Nanobody recognition of a Rickettsia tetratricopeptide repeat protein

How can a set of antibody loops cover a greasy helical surface without stranding the charges around it? The site on this tetratricopeptide repeat-containing protein from Rickettsia, possibly a single domain of the full protein, combines alanine, leucine and isoleucine side chains with glutamate, lysine and arginine. Burying the hydrocarbon is favorable, but any charged group that loses its water needs a new partner.

The target sequence is: MPNSYLEKAITVVNLNKHKEAKENFNLALKYKPNLIVEYEAIINALRKLGNNLRANEFEEKLKILKNYL

The starting nanobody (VHH) is: QVQLVESGGGLVQAGGSLRLSCAVSGRISSSRAVGWFRQAPGKEREFVATIISSFGETLYADSVKGRFTISRDTAKNMVFLQMNSLKIEDTALYYCAVRPLGSDLLKPRPNGDVYWGQGTQVTVSS

A model of the two together, with the target as the first chain:
Amino acid sequence: MPNSYLEKAITVVNLNKHKEAKENFNLALKYKPNLIVEYEAIINALRKLGNNLRANEFEEKLKILKNYL
Amino acid sequence: QVQLVESGGGLVQAGGSLRLSCAVSGRISSSRAVGWFRQAPGKEREFVATIISSFGETLYADSVKGRFTISRDTAKNMVFLQMNSLKIEDTALYYCAVRPLGSDLLKPRPNGDVYWGQGTQVTVSS
């Protein structure tokens, strides 16, 4: 399941509300401290399984998150 | 520190179903993933399915996708594999494993930080 704070953060990035996005990314990481490692593991496994469409979806979310670190 | 006990294997006719259970003793940290692997005679151990704890995201080998479903009961520290529409080629010793997220989820190293159960035999007959 997606983390609800992460989904909220991505939504407000799309609305150009960057302070609010950073707050929600910080909350996502507080509750899920391994979020980045989990995304990287999911992306790597999906690439090896040949599911590049799903891998791209996770990779885009990870790139957005990393912009606020 | 972590012990894994698989159950639910047996003999079943092709087209049948089985549900495997993996009871995990000890604490599974969020930095680890639980998955199912299998090994048929004369073949290497291969990835079957895994579930990622933070998202409930499930991954499957192409050979089982649509027929097998991995799930978990976090409160009971259990992971399940529902196997439907079983085929003769699904015959194998099935293992659950706990391994770090930073490792290769599909091909964990034998000497890595990986805990394996003893396995449960699934035999599919025609």

Residues are numbered sequentially along each chain, without an antibody numbering scheme. All structures and changes in binding described here are computed predictions, and none has been checked by experiment.

At the start, the binder's CDR2 loop lies against the target's Glu38, Ile42 and Leu46, and its Glu57 forms a salt bridge with target Arg54. CDR3 covers the target from Val37 to Leu49, pairing binder Asp104 with target Lys48. Each mutant carries one edit to the nanobody and is compared with the running best, initially this starting design.

1. S54G removes the side chain of CDR2 Ser54, which rests against the target's Lys32 and hydrogen bonds to its Glu38. Predicted binding is reduced, and the edit is dropped. The model cannot place this mutant with confidence. Glycine has no hydroxyl to offer the carboxylate and also loosens the backbone, either of which could explain the loss.

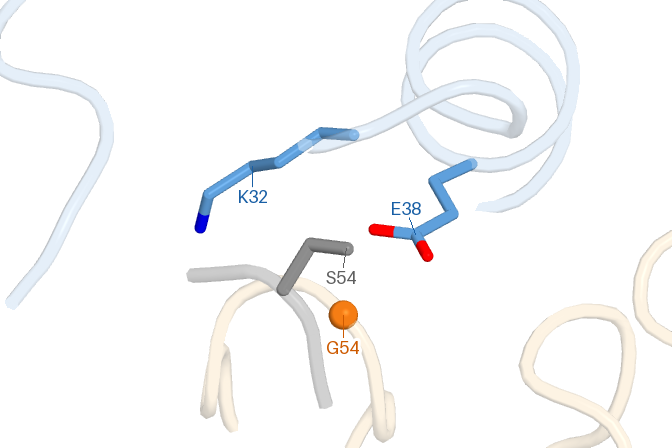
S54G is shown beside target Lys32 and Glu38, with the old side chain in gray, the new one in orange and target residues in blue. Each close-up shows one of several predicted models, with close polar atoms joined by dashes; the discussion ignores those that don't recur across predictions.

2. L59F enlarges CDR2 Leu59, which contacts the target's Leu46. Predicted binding is essentially unchanged, so leucine stays. The ring spreads over target Ile42, Ala45, Leu46 and Leu49, but binder Phe47 loses target Leu49 and binder Leu105 loses target Ala41. It appears to take over surface from its neighbors, with little net gain.

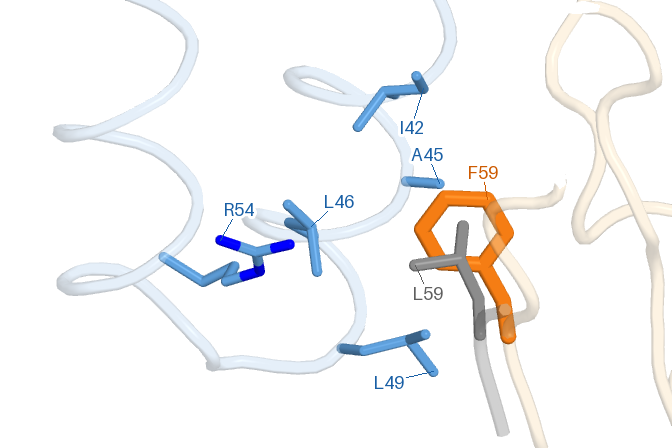
L59F is shown with target Ile42, Ala45, Leu46, Leu49 and Arg54.

3. L105P puts proline in place of CDR3 Leu105, which lies against the target's Ala41. The mutant performs about equally in silico and is not kept. Proline touches both Ala41 and Ala45. Target Glu38 gains a salt bridge with binder Arg99 and a backbone hydrogen bond with binder Gly102, but loses its bond to binder Ser54. These exchanges, along with some shifts in packing, seem to cancel.

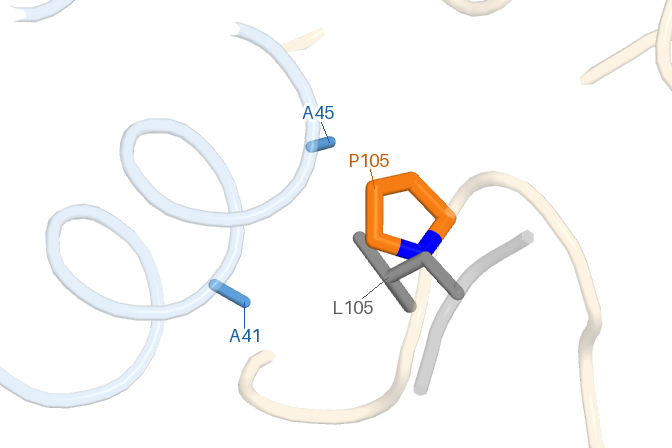
L105P is shown with target Ala41 and Ala45.

4. S31Y introduces an aromatic ring at CDR1 Ser31, which only grazes the target's Asn34. This mutant is less likely to bind, by the model, and serine is retained. No reliable pose emerges, so the cause is uncertain. The ring may crowd the polar edge where binder Ser30 hydrogen bonds to Asn34.

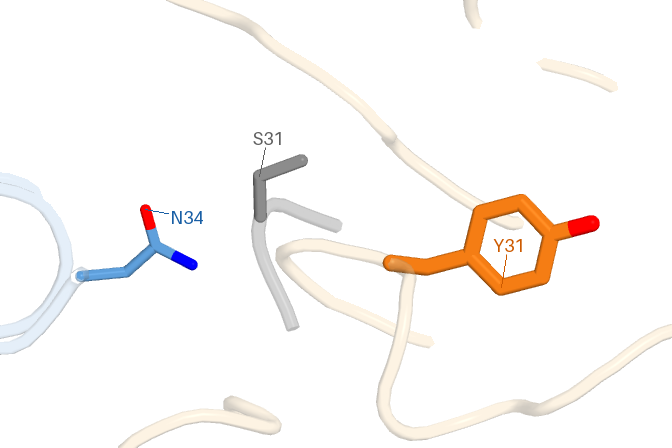
S31Y is shown near target Asn34, with the mutant laid onto the earlier design's pose.

5. L106I moves the branch point of CDR3 Leu106, which packs against the target's Ala45, Lys48 and Leu49. Predicted binding is improved, and the mutant becomes the running best. Isoleucine keeps the same partners, while binder Leu59 now reaches target Ala45 and Leu49, and binder Asp104 packs against Lys48. Binder Leu105 draws away from target Ala41. Since the two isomers are equal in size, the benefit probably comes from a shape that lets neighboring side chains settle closer.

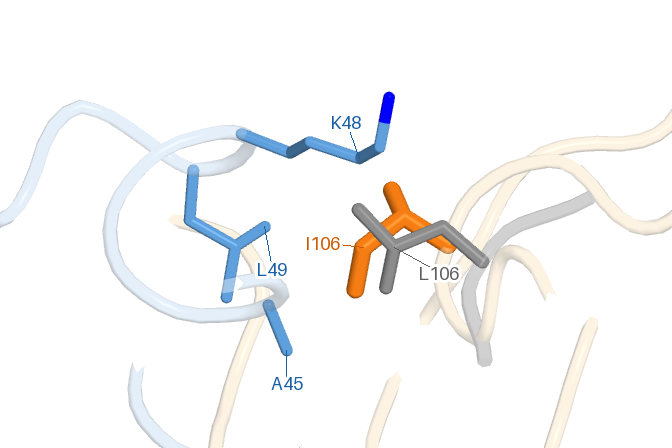
L106I is shown with target Ala45, Lys48 and Leu49.

6. I52F replaces CDR2 Ile52, which in the running best packs against the target's Ile42. The edit is expected to enhance affinity and is carried forward, giving L106I+I52F. The ring contacts target Glu38 and Ala41 as well as Ile42. Binder Ser54 adds a backbone hydrogen bond to Glu38, and binder Phe55 reaches target Leu6. Alanine's small side chain leaves a shallow hollow on the helix, which a flat, nonpolar ring plausibly covers well.

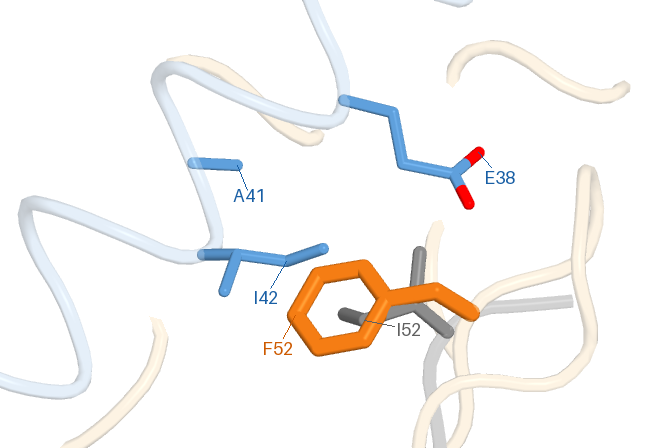
I52F is shown with target Glu38, Ala41 and Ile42.

7. S53T adds a methyl group to CDR2 Ser53, which lightly brushes the target's Lys32 and Glu38. Predicted binding is about the same, and the running best stands. Threonine makes only marginal contact with Glu38. It preserves the hydroxyl, and its methyl apparently finds nothing useful to cover.

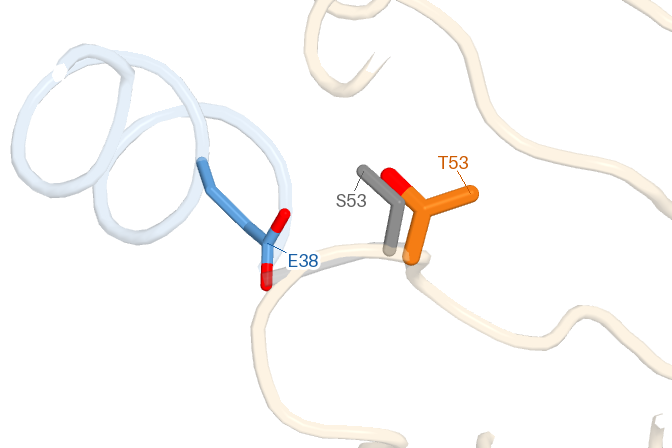
S53T is shown with target Glu38.

8. L59F is now made on L106I+I52F, where binder Leu59 contacts the target's Ala45 and Leu46. Predicted binding is sharply reduced, and the edit is discarded. The model finds no convincing arrangement for the complex, although the same edit was neutral in the starting design. Phe52 and Ile106 contact the same stretch of helix and may leave too little room for another ring, but the comparison cannot say which is responsible. An edit's effect depends on its surroundings.

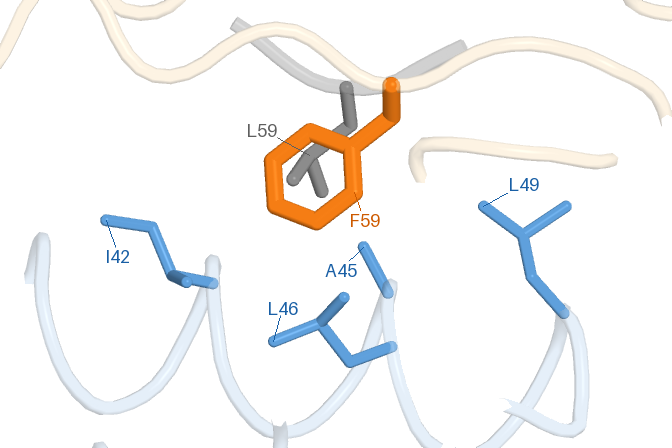
L59F is shown with target Ile42, Ala45, Leu46 and Leu49.

9. I106F places a ring at CDR3 Ile106, which sits on the target's Ala45, Lys48 and Leu49. The mutant underperforms badly in silico, so isoleucine remains. Phenylalanine touches the same residues, but binder Phe47 loses target Leu49 and binder Asp104 no longer packs against Lys48. The added bulk seems to displace neighbors without reaching new surface.

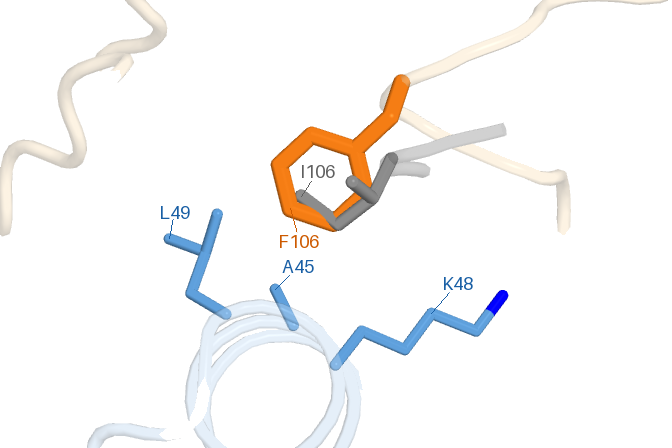
I106F is shown with target Ala45, Lys48 and Leu49.

10. L105Y substitutes tyrosine for CDR3 Leu105, by now in only faint contact with the target's Ala41. The mutant is far less likely to bind, by the model, and is set aside. Its pose is too uncertain to interpret. Given that compact proline was tolerated in the starting design, a large ring may obstruct the loop's approach to the helix.

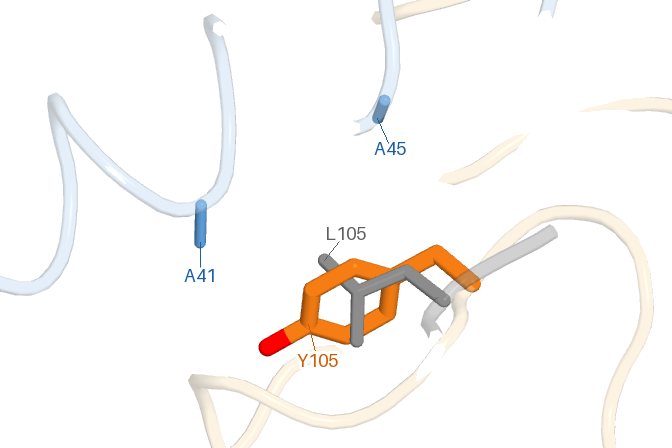
L105Y is shown with target Ala41 and Ala45.

11. F52R brings a positive charge to CDR2 Phe52, which covers the target's Glu38, Ala41 and Ile42. The edit is expected to reduce affinity greatly and is not adopted. No dependable binding mode is found. Arginine could in principle pair with Glu38, but this position also faces hydrocarbon, and shielding a charge from water there probably costs more than the pairing would return.

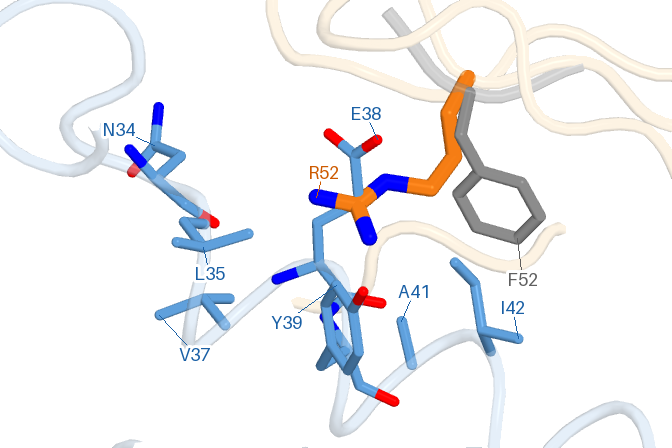
F52R is laid onto the earlier design's pose, near target residues including Glu38, Ala41 and Ile42.

12. L105W installs tryptophan at CDR3 Leu105, which just skims the target's Ala41. Predicted binding is strongly reduced, and leucine is kept. The indole makes no consistent contact with the target, so the contacts do not explain the size of the loss. Together with the tyrosine mutant, it suggests that bulky aromatics disturb this part of the loop.

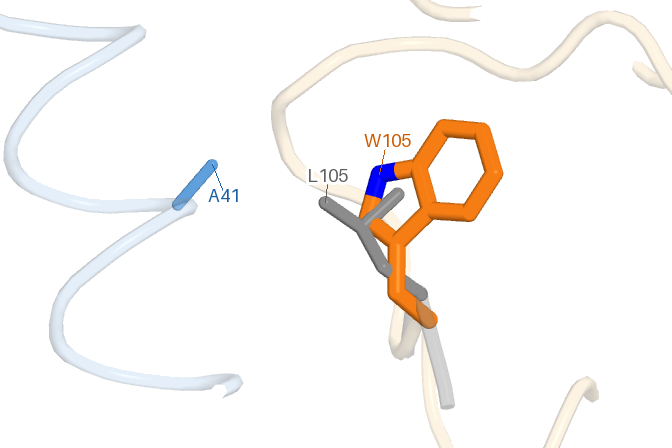
L105W is shown with target Ala41.

13. F52Y adds a hydroxyl to CDR2 Phe52, the ring lying over the target's Glu38, Ala41 and Ile42. The mutant underperforms in silico and is dropped. Tyrosine keeps Glu38 and Ile42 but loses Ala41. In CDR3, Leu101 also loses target Ala41 and Ile106 loses target Ala45, while Leu105 moves onto target Ala45 and Leu49. The hydroxyl likely fits poorly in this nonpolar space and pushes CDR3 into a less favorable arrangement.

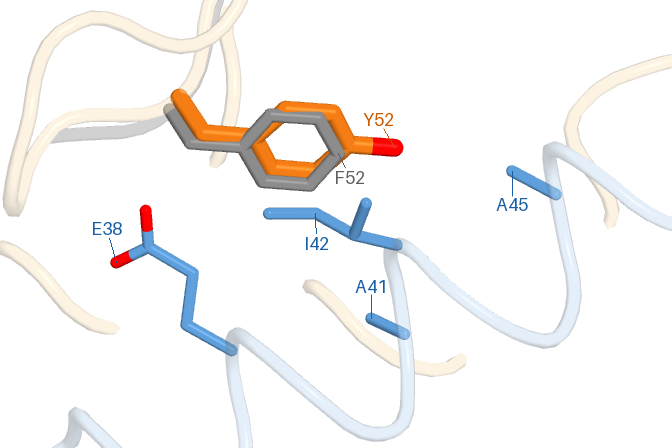
F52Y is shown with target Glu38, Ala41, Ile42 and Ala45.

14. F52L exchanges the CDR2 ring that contacts the target's Glu38, Ala41 and Ile42 for a branched chain. Predicted binding is reduced, so Phe52 stays. Leucine holds Glu38 and Ile42 but falls short of Ala41, and a new backbone hydrogen bond from binder Ser53 to Glu38 does not compensate. As with the original isoleucine, being hydrophobic seems insufficient without the breadth of a ring.

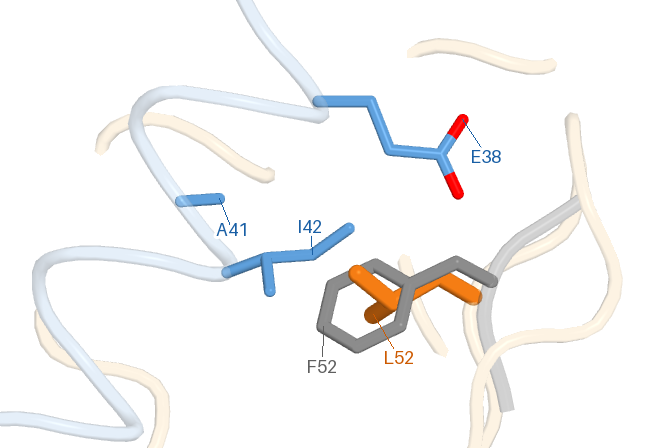
F52L is shown with target Glu38, Ala41 and Ile42.

15. I106Y puts a phenol in place of CDR3 Ile106, which contacts the target's Ala45, Lys48 and Leu49. By the model, the mutant is much less likely to bind, and the running best is unchanged. The complex cannot be positioned reliably. Because phenylalanine also fared poorly here, ring size and shape are likelier causes than the hydroxyl alone.

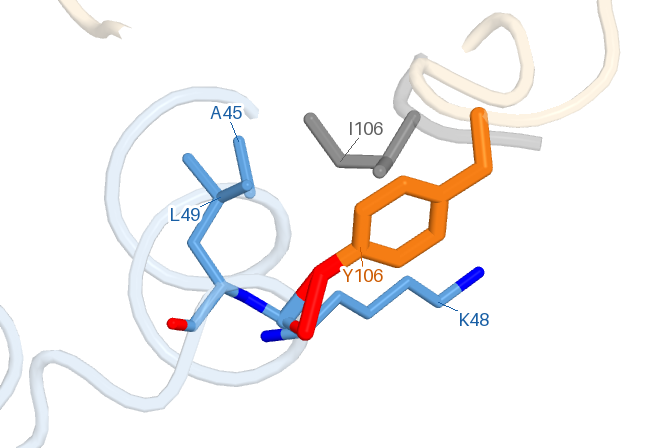
I106Y is shown with target Ala45, Lys48 and Leu49.

16. F55Y adds a hydroxyl to CDR2 Phe55, which in the running best packs against the target's Asn3, Leu6 and Leu35. The mutant outperforms in silico and becomes the running best. Tyrosine retains Leu6 and Leu35 and trades Asn3 for Ser4 and Lys32, while binder Ser53 gains a backbone hydrogen bond to target Glu38. This patch has a polar rim, which may accommodate the hydroxyl while the ring stays on the leucines. No hydrogen bond from the hydroxyl itself is evident.

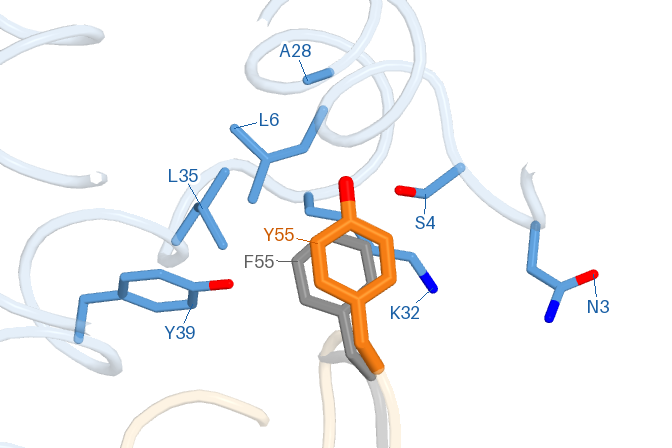
F55Y is shown with target residues including Asn3, Ser4, Leu6, Lys32 and Leu35.

The overall best design is L106I+I52F+F55Y. Its predicted binding is much improved over the start, though the modelled interface is only moderately certain.

Its sequence is: QVQLVESGGGLVQAGGSLRLSCAVSGRISSSRAVGWFRQAPGKEREFVATIFSSYGETLYADSVKGRFTISRDTAKNMVFLQMNSLKIEDTALYYCAVRPLGSDLIKPRPNGDVYWGQGTQVTVSS

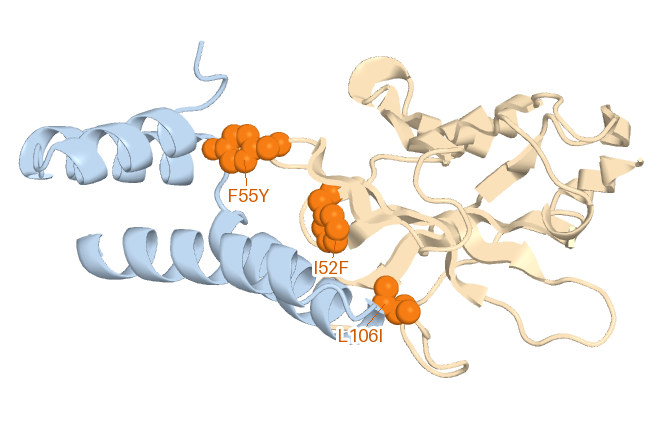
The final complex is shown with the target in pale blue, the binder in pale orange and the side chains that differ from the start as orange spheres.

For this target, the predictions favor a nonpolar center with closely matched side chains. Binder position 52 does best with phenylalanine over target Glu38 and Ile42, and position 106 with isoleucine against target Ala45, Lys48 and Leu49. Once these are in place, leucine is preferred to phenylalanine at position 59, facing target Leu46. Tyrosine suits position 55, where the target's Leu6 and Leu35 meet polar surroundings.

Around that center, the modelled interface gives the target's polar groups partners. Binder Ser53 and Ser54 hydrogen bond to Glu38, with predicted binding reduced when Ser54 becomes glycine. Binder Ser30 bonds to Asn34, and binder Glu57 and Asp104 form salt bridges with Arg54 and Lys48, although these three positions were never varied.

The predictions disfavor arginine, tyrosine or a smaller aliphatic chain at position 52, tyrosine at 31, and aromatic rings at 105 and 106. They favor a ring where there is surface left for it to cover, and compact side chains where neighbors already share the helix.